Client: The target is small ribosomal subunit protein uS19: MSLEIPPEWKNFKYRGKSIDELLNMPMDEFIKLLPSRQRRSLKRGFTDAQRHLLEKVRKYRREGKFNKTIKTHVRNLVILPELIGLKMAVYNGKEFVEFTVTPEMIGHYLGEYSITTKKVEHGEPGLKATRSSLFLAMKG

The starting binder is a nanobody, numbered sequentially along its chain: EVQLVESGGGLVQAGGSLRLSCAASGSISGILYMGWYRQAPGKQRVVVASISIRGSTYYSNSVKGRFTISRDNAKNTVYLQMNSLKPEDTAVYYCWLETVFPIVYWGQGTQVTVSS

Here is the predicted structure of the unmutated complex.
Amino acid sequence: MSLEIPPEWKNFKYRGKSIDELLNMPMDEFIKLLPSRQRRSLKRGFTDAQRHLLEKVRKYRREGKFNKTIKTHVRNLVILPELIGLKMAVYNGKEFVEFTVTPEMIGHYLGEYSITTKKVEHGEPGLKATRSSLFLAMKG
Amino acid sequence: EVQLVESGGGLVQAGGSLRLSCAASGSISGILYMGWYRQAPGKQRVVVASISIRGSTYYSNSVKGRFTISRDNAKNTVYLQMNSLKPEDTAVYYCWLETVFPIVYWGQGTQVTVSS
Repeated sequence: MSLEIPPEWKNFKYRGKSIDELLNMPMDEFIKLLPSRQRRSLKRGFTDAQRHLLEKVRKYRREGKFNKTIKTHVRNLVILPELIGLKMAVYNGKEFVEFTVTPEMIGHYLGEYSITTKKVEHGEPGLKATRSSLFLAMKG
Repeated sequence: EVQLVESGGGLVQAGGSLRLSCAASGSISGILYMGWYRQAPGKQRVVVASISIRGSTYYSNSVKGRFTISRDNAKNTVYLQMNSLKPEDTAVYYCWLETVFPIVYWGQGTQVTVSS
């Protein structure tokens, strides 16, 4: 029984490129599609922790273990097209937060999908948030 | 429908060579890896070699230096050049193709027998 590709994944485009185009292009070309911060980060190369995570991903795929959750503390890895479809559990400082990597996540950092569990801060007894006072202190 | 068609297996004497090939037919989206597994009698199927869509290769320790994987992207075809064959390389060799979605396709397998 063959699995079907989710329609939203099949039709997905990142900066006008299909998933097939993203996977087939050289890394140097893929990097050009990223925002400048992510592009510069990738041009410097992967850290040892990032490299080890990527090798673990490759091993899981080779062994057919892509349904198994990959646990990591790495939060600063730019999500590459090859990570799509994997189940990840990323540490947020308290617990591992599980998610499946979807095409929309390409170019974002891994940690963006492992939210920090913080309580909502209470404001003053007033009825509304005071965002405007903070905004007035900032130059546009 | 996607089919993987293997060829190139057979009987060879130790020290000899064989070249396996595997062509993928049909429309395939999201190709990430192609490669070869093998299954010896009474053993589990294990990875032999793989090549990514961007050209990165992997080899199991038992075949490093003797086997070479390559591919022809225009034909969606992967090759395994097997040199210096040993009796312990005797197995059914399976072509596989993995997509990023993830979907894995397997070939029917081709027998490689290495006689001493």

Where do they meet?

Consultant: On a largely helical surface. The binder's CDR1 and CDR2 reach target residues around D20 to M25 and R61 to R62, while CDR3 lies against hydrophobic L3, I5, W9, F66 and I84. Structures and binding outcomes here are computed predictions, not measurements.

Client: What does I53F do in CDR2?

Consultant: It is predicted to weaken binding. I53 rests against the target's L23 and N24, and with phenylalanine no reliable pose emerges. The ring may be too bulky there.

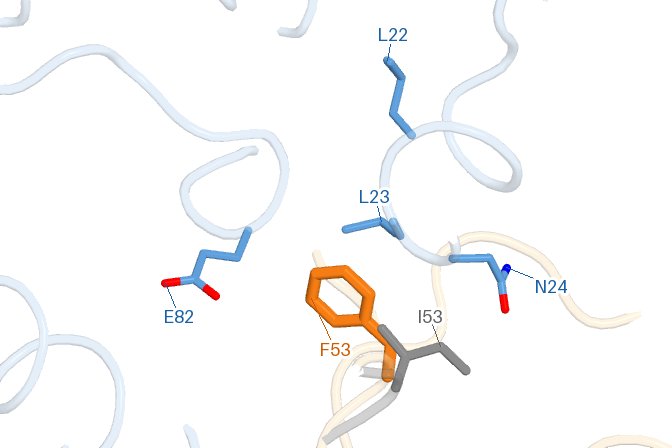
I53F on the earlier pose near L23 and N24, with the old side chain gray, the new orange and target residues blue. Throughout, dashed lines are the polar contacts of just the one model drawn; the discussion ignores those that don't recur across predictions.

Client: And R54N+P102V?

Consultant: The modelled interaction gets weaker. R54 in CDR2 hydrogen-bonds to the target backbone at L22 and M25, and P102 in CDR3 contacts the target's F66. Asparagine may fall short, or valine may reshape the loop, but the variant's placement is uncertain and neither substitution is isolated.

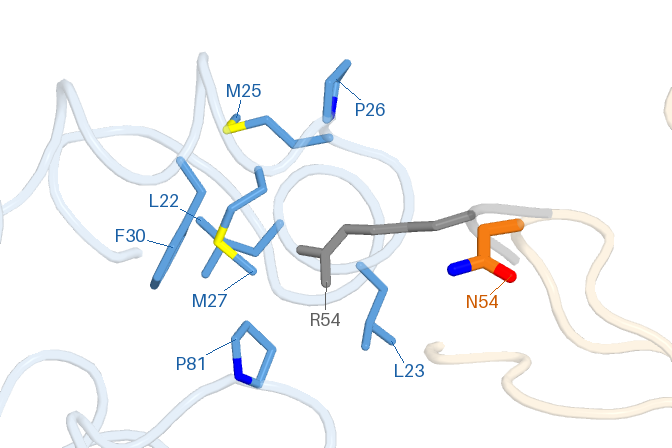
R54N with target L22, L23 and M25.

Client: What about L32Y+I53R?

Consultant: That pair is predicted to bind worse. L32 in CDR1 lies against the target's R61 and E82, and I53 against L23 and N24. Both replacements are larger, so crowding is plausible, though there is no dependable pose to show it.

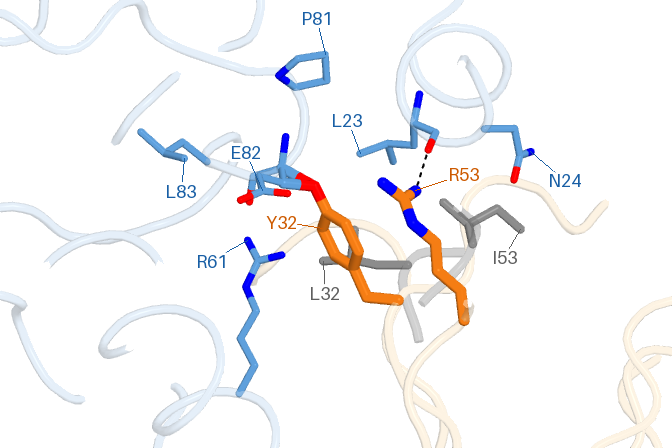
L32Y+I53R with target L23, N24, R61 and E82.

Client: How does Y58F fare?

Consultant: Predicted binding is about unchanged. Either ring at this CDR2 position leans on the target's R62, suggesting the hydroxyl adds little. The starting design remains the incumbent, the best so far.

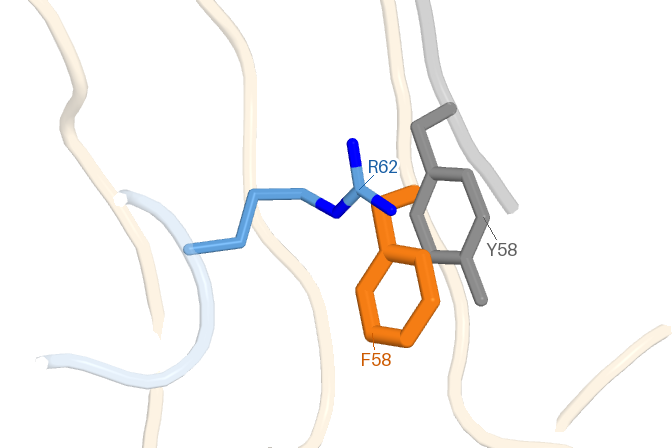
Y58F beside target R62.

Client: What happens with V100L?

Consultant: The modelled interaction weakens. V100 in CDR3 nestles among the target's L23, E82 and I84. Leucine is also hydrophobic but longer and differently branched, so shape probably matters, although the variant cannot be placed with confidence.

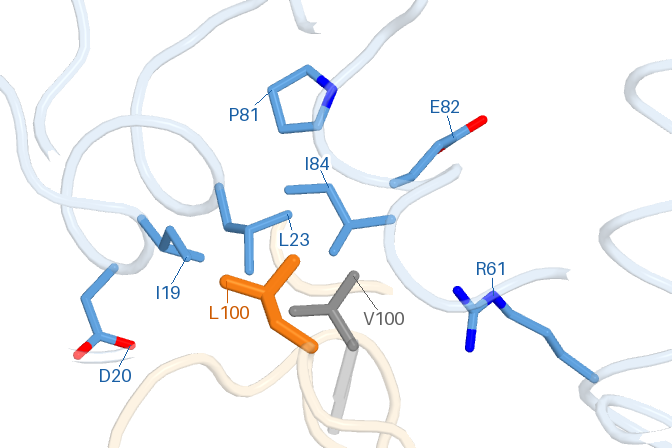
V100L on the earlier pose among target L23, E82 and I84.

Client: And R54S+I103L?

Consultant: This is predicted to weaken binding and leaves the pose uncertain. Serine is probably too short for R54's bonds to the target backbone, while leucine could alter how CDR3 position 103 meets the target's L3. Either could be responsible.

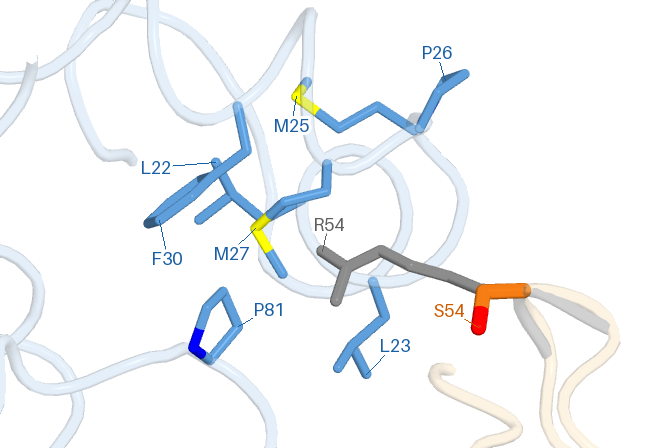
R54S on the earlier pose near target L22 and M25.

Client: What does S29F+Y58F do?

Consultant: It is predicted to bind far better and becomes the incumbent. In CDR1, S29 hydrogen-bonds to the target's D20, whereas F29 spreads across I5, K10, I19 and D20. The binder's F58 stays on R62, and its I103 gains contact with I5. Since Y58F alone is neutral, F29 is the likely cause, presumably by burying hydrophobic surface that serine leaves uncovered.

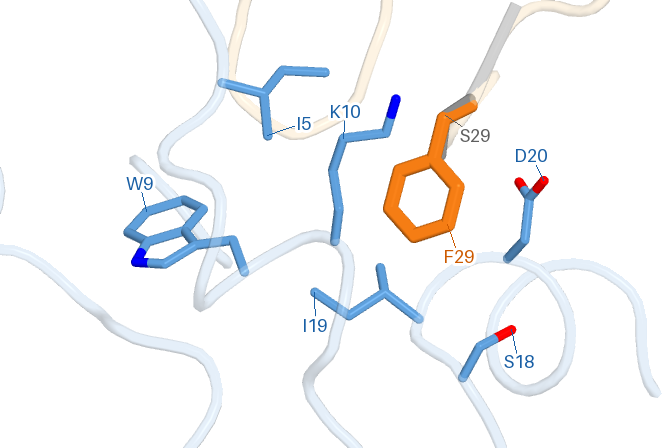
S29F with target I5, K10, I19 and D20.

Client: What about F101S?

Consultant: Against the new incumbent, the modelled interaction gets much weaker, with no trustworthy pose. F101 in CDR3 covers the target's I5, W9 and I19, and a small polar serine would probably leave that hydrophobic patch bare.

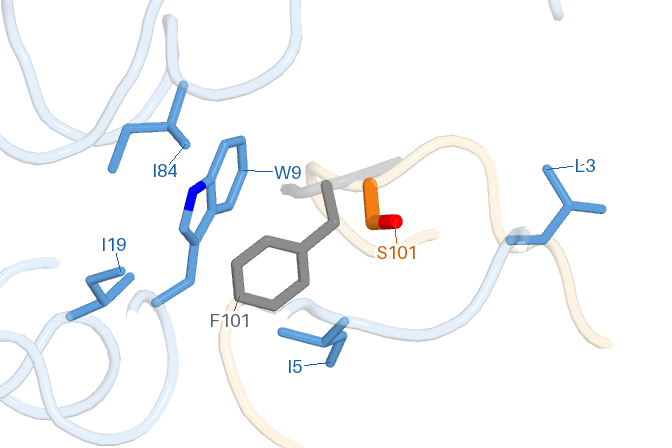
F101S on the earlier pose near target I5, W9 and I19.

Client: And E98S?

Consultant: It is predicted to weaken binding sharply. E98 in CDR3 forms a salt bridge with the target's R61 and lies against both R61 and F66. Serine gives up charge and reach together, and the unresolved pose cannot tell us which matters.

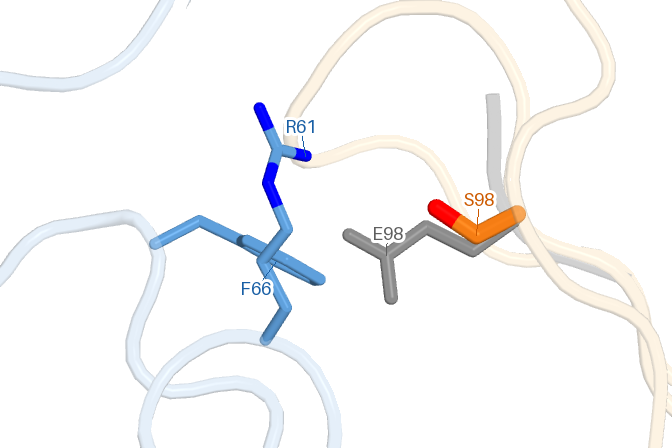
E98S on the earlier pose beside target R61 and F66.

Client: How does S50A fare?

Consultant: The variant is predicted to bind far worse, with no settled placement. S50 in CDR2 only grazes the target's R62, so the contacts don't explain why removing its hydroxyl costs so much.

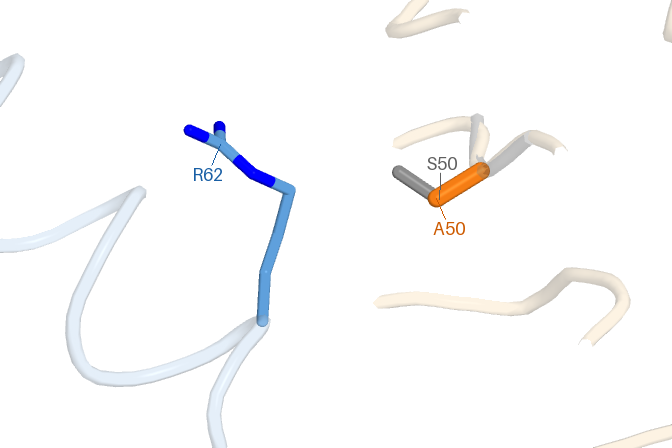
S50A on the earlier pose near target R62.

Client: What happens with P102Y?

Consultant: The modelled interaction gets far weaker. P102 sits against the target's F66, and proline's ring restricts the backbone. Tyrosine may loosen CDR3 or crowd the contact, though its pose is too uncertain to say.

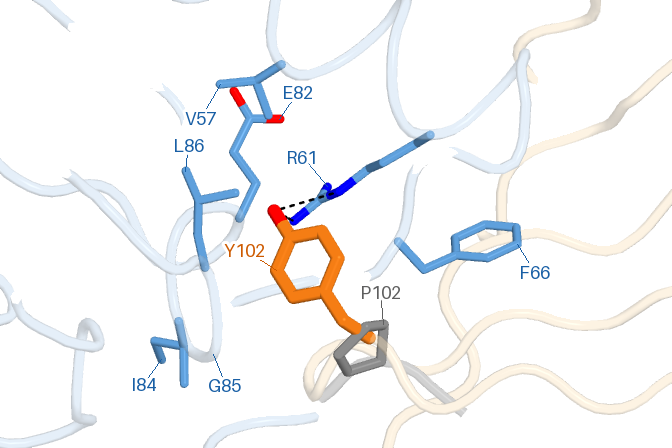
P102Y with target R61, F66 and I84.

Client: And I53G?

Consultant: That is predicted to strengthen binding, and it joins the incumbent. Where isoleucine presses on the target's L23 and N24, glycine merely brushes them. The binder's F29 gains contact with W9, while its V100 loses contact with E82 and a backbone hydrogen bond to R61. Less bulk or more flexibility may let the binder settle differently, which fits the predicted loss with phenylalanine here.

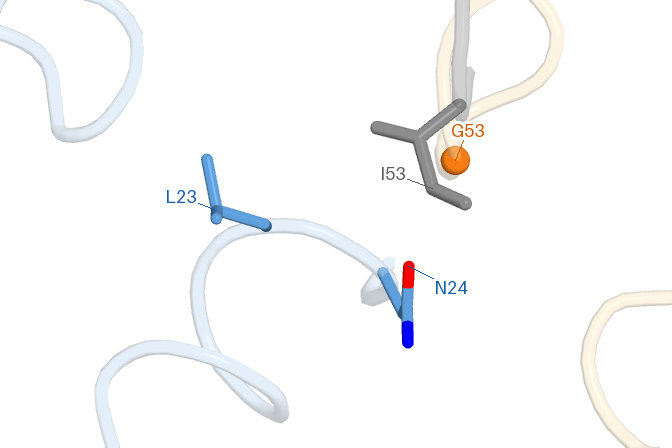
I53G beside target L23 and N24.

Client: What about F101V?

Consultant: Predicted binding weakens greatly, and no convincing pose remains. In the incumbent, F101 spans the target's L3, E4, I5, P6 and W9. Valine is hydrophobic yet fares poorly, as serine does, so the patch seems to need a large side chain, perhaps specifically a ring.

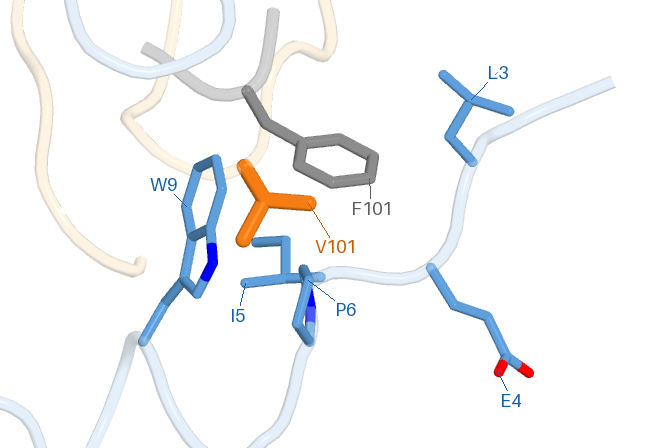
F101V on the earlier pose near target L3, I5, P6 and W9.

Client: How does E98Q fare?

Consultant: The modelled interaction gets stronger, making this the incumbent. Glutamine loses the salt bridge but still lies against the target's R61 and F66, and its amide can donate a hydrogen bond, here to R61's backbone. The binder's S56 also gains a backbone hydrogen bond with the target's R58. Taken with E98S, this suggests that reach and hydrogen bonding matter more than charge.

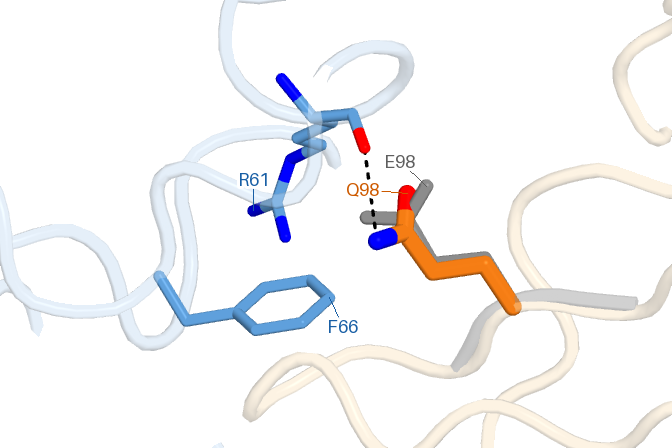
E98Q beside target R61 and F66.

Client: And S50R+I103L?

Consultant: Together they are predicted to bind much worse, with no clear pose. S50 now hydrogen-bonds with the target's R58, and I103 contacts L3. Arginine would put bulk and positive charge near the target's R58 and R62, a plausible conflict, but I103L may contribute too.

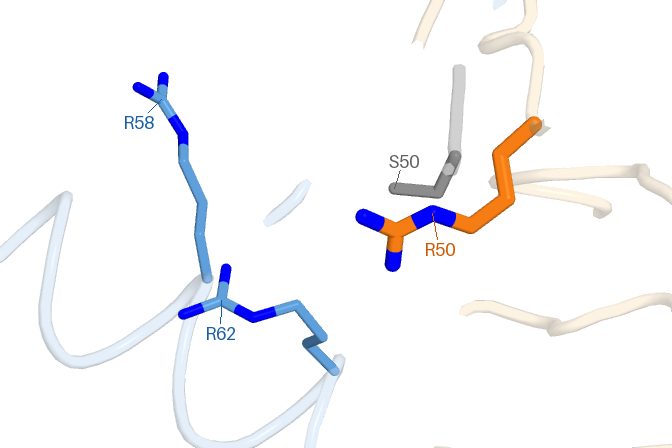
S50R with target R58 and R62.

Client: Which design comes out best overall?

Consultant: The one carrying S29F+I53G+Y58F+E98Q. It has a confidently modelled interface and is predicted to bind far better than the start.

Its sequence is: EVQLVESGGGLVQAGGSLRLSCAASGSIFGILYMGWYRQAPGKQRVVVASISGRGSTFYSNSVKGRFTISRDNAKNTVYLQMNSLKPEDTAVYYCWLQTVFPIVYWGQGTQVTVSS

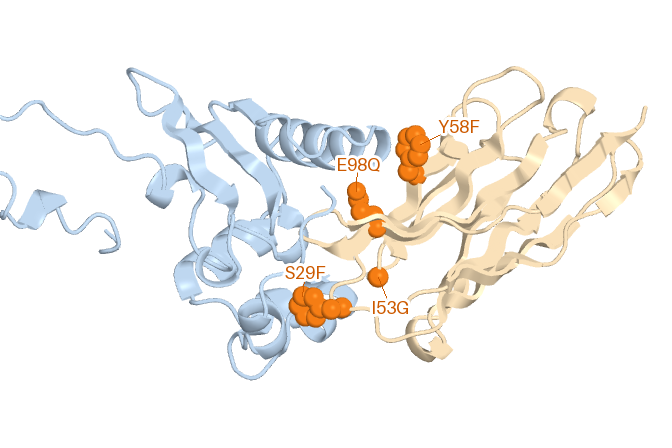
The final complex, target pale blue and binder pale orange, with side chains that differ from the start as orange spheres.

Client: So what does this target want from a binder?

Consultant: The predictions favor large aromatic side chains at binder positions 29 and 101, covering the target's hydrophobic patch around I5 and W9. They favor glutamine at 98 against the target's R61 and F66, compact valine at 100 against L23 and I84, and proline at 102 against F66.

In CDR2, they favor glycine at 53 and serine at 50, which hydrogen-bonds with the target's R58, while either tyrosine or phenylalanine serves at 58. R54 looks worth keeping for its bonds to the target backbone and its final salt bridge with E82, although it, L32 and I103 are only changed in pairs.

Avoid shrinking 101, cutting 98 down to serine, removing the hydroxyl at 50, or adding bulk at 53, 100 or 102, since each is predicted to weaken binding.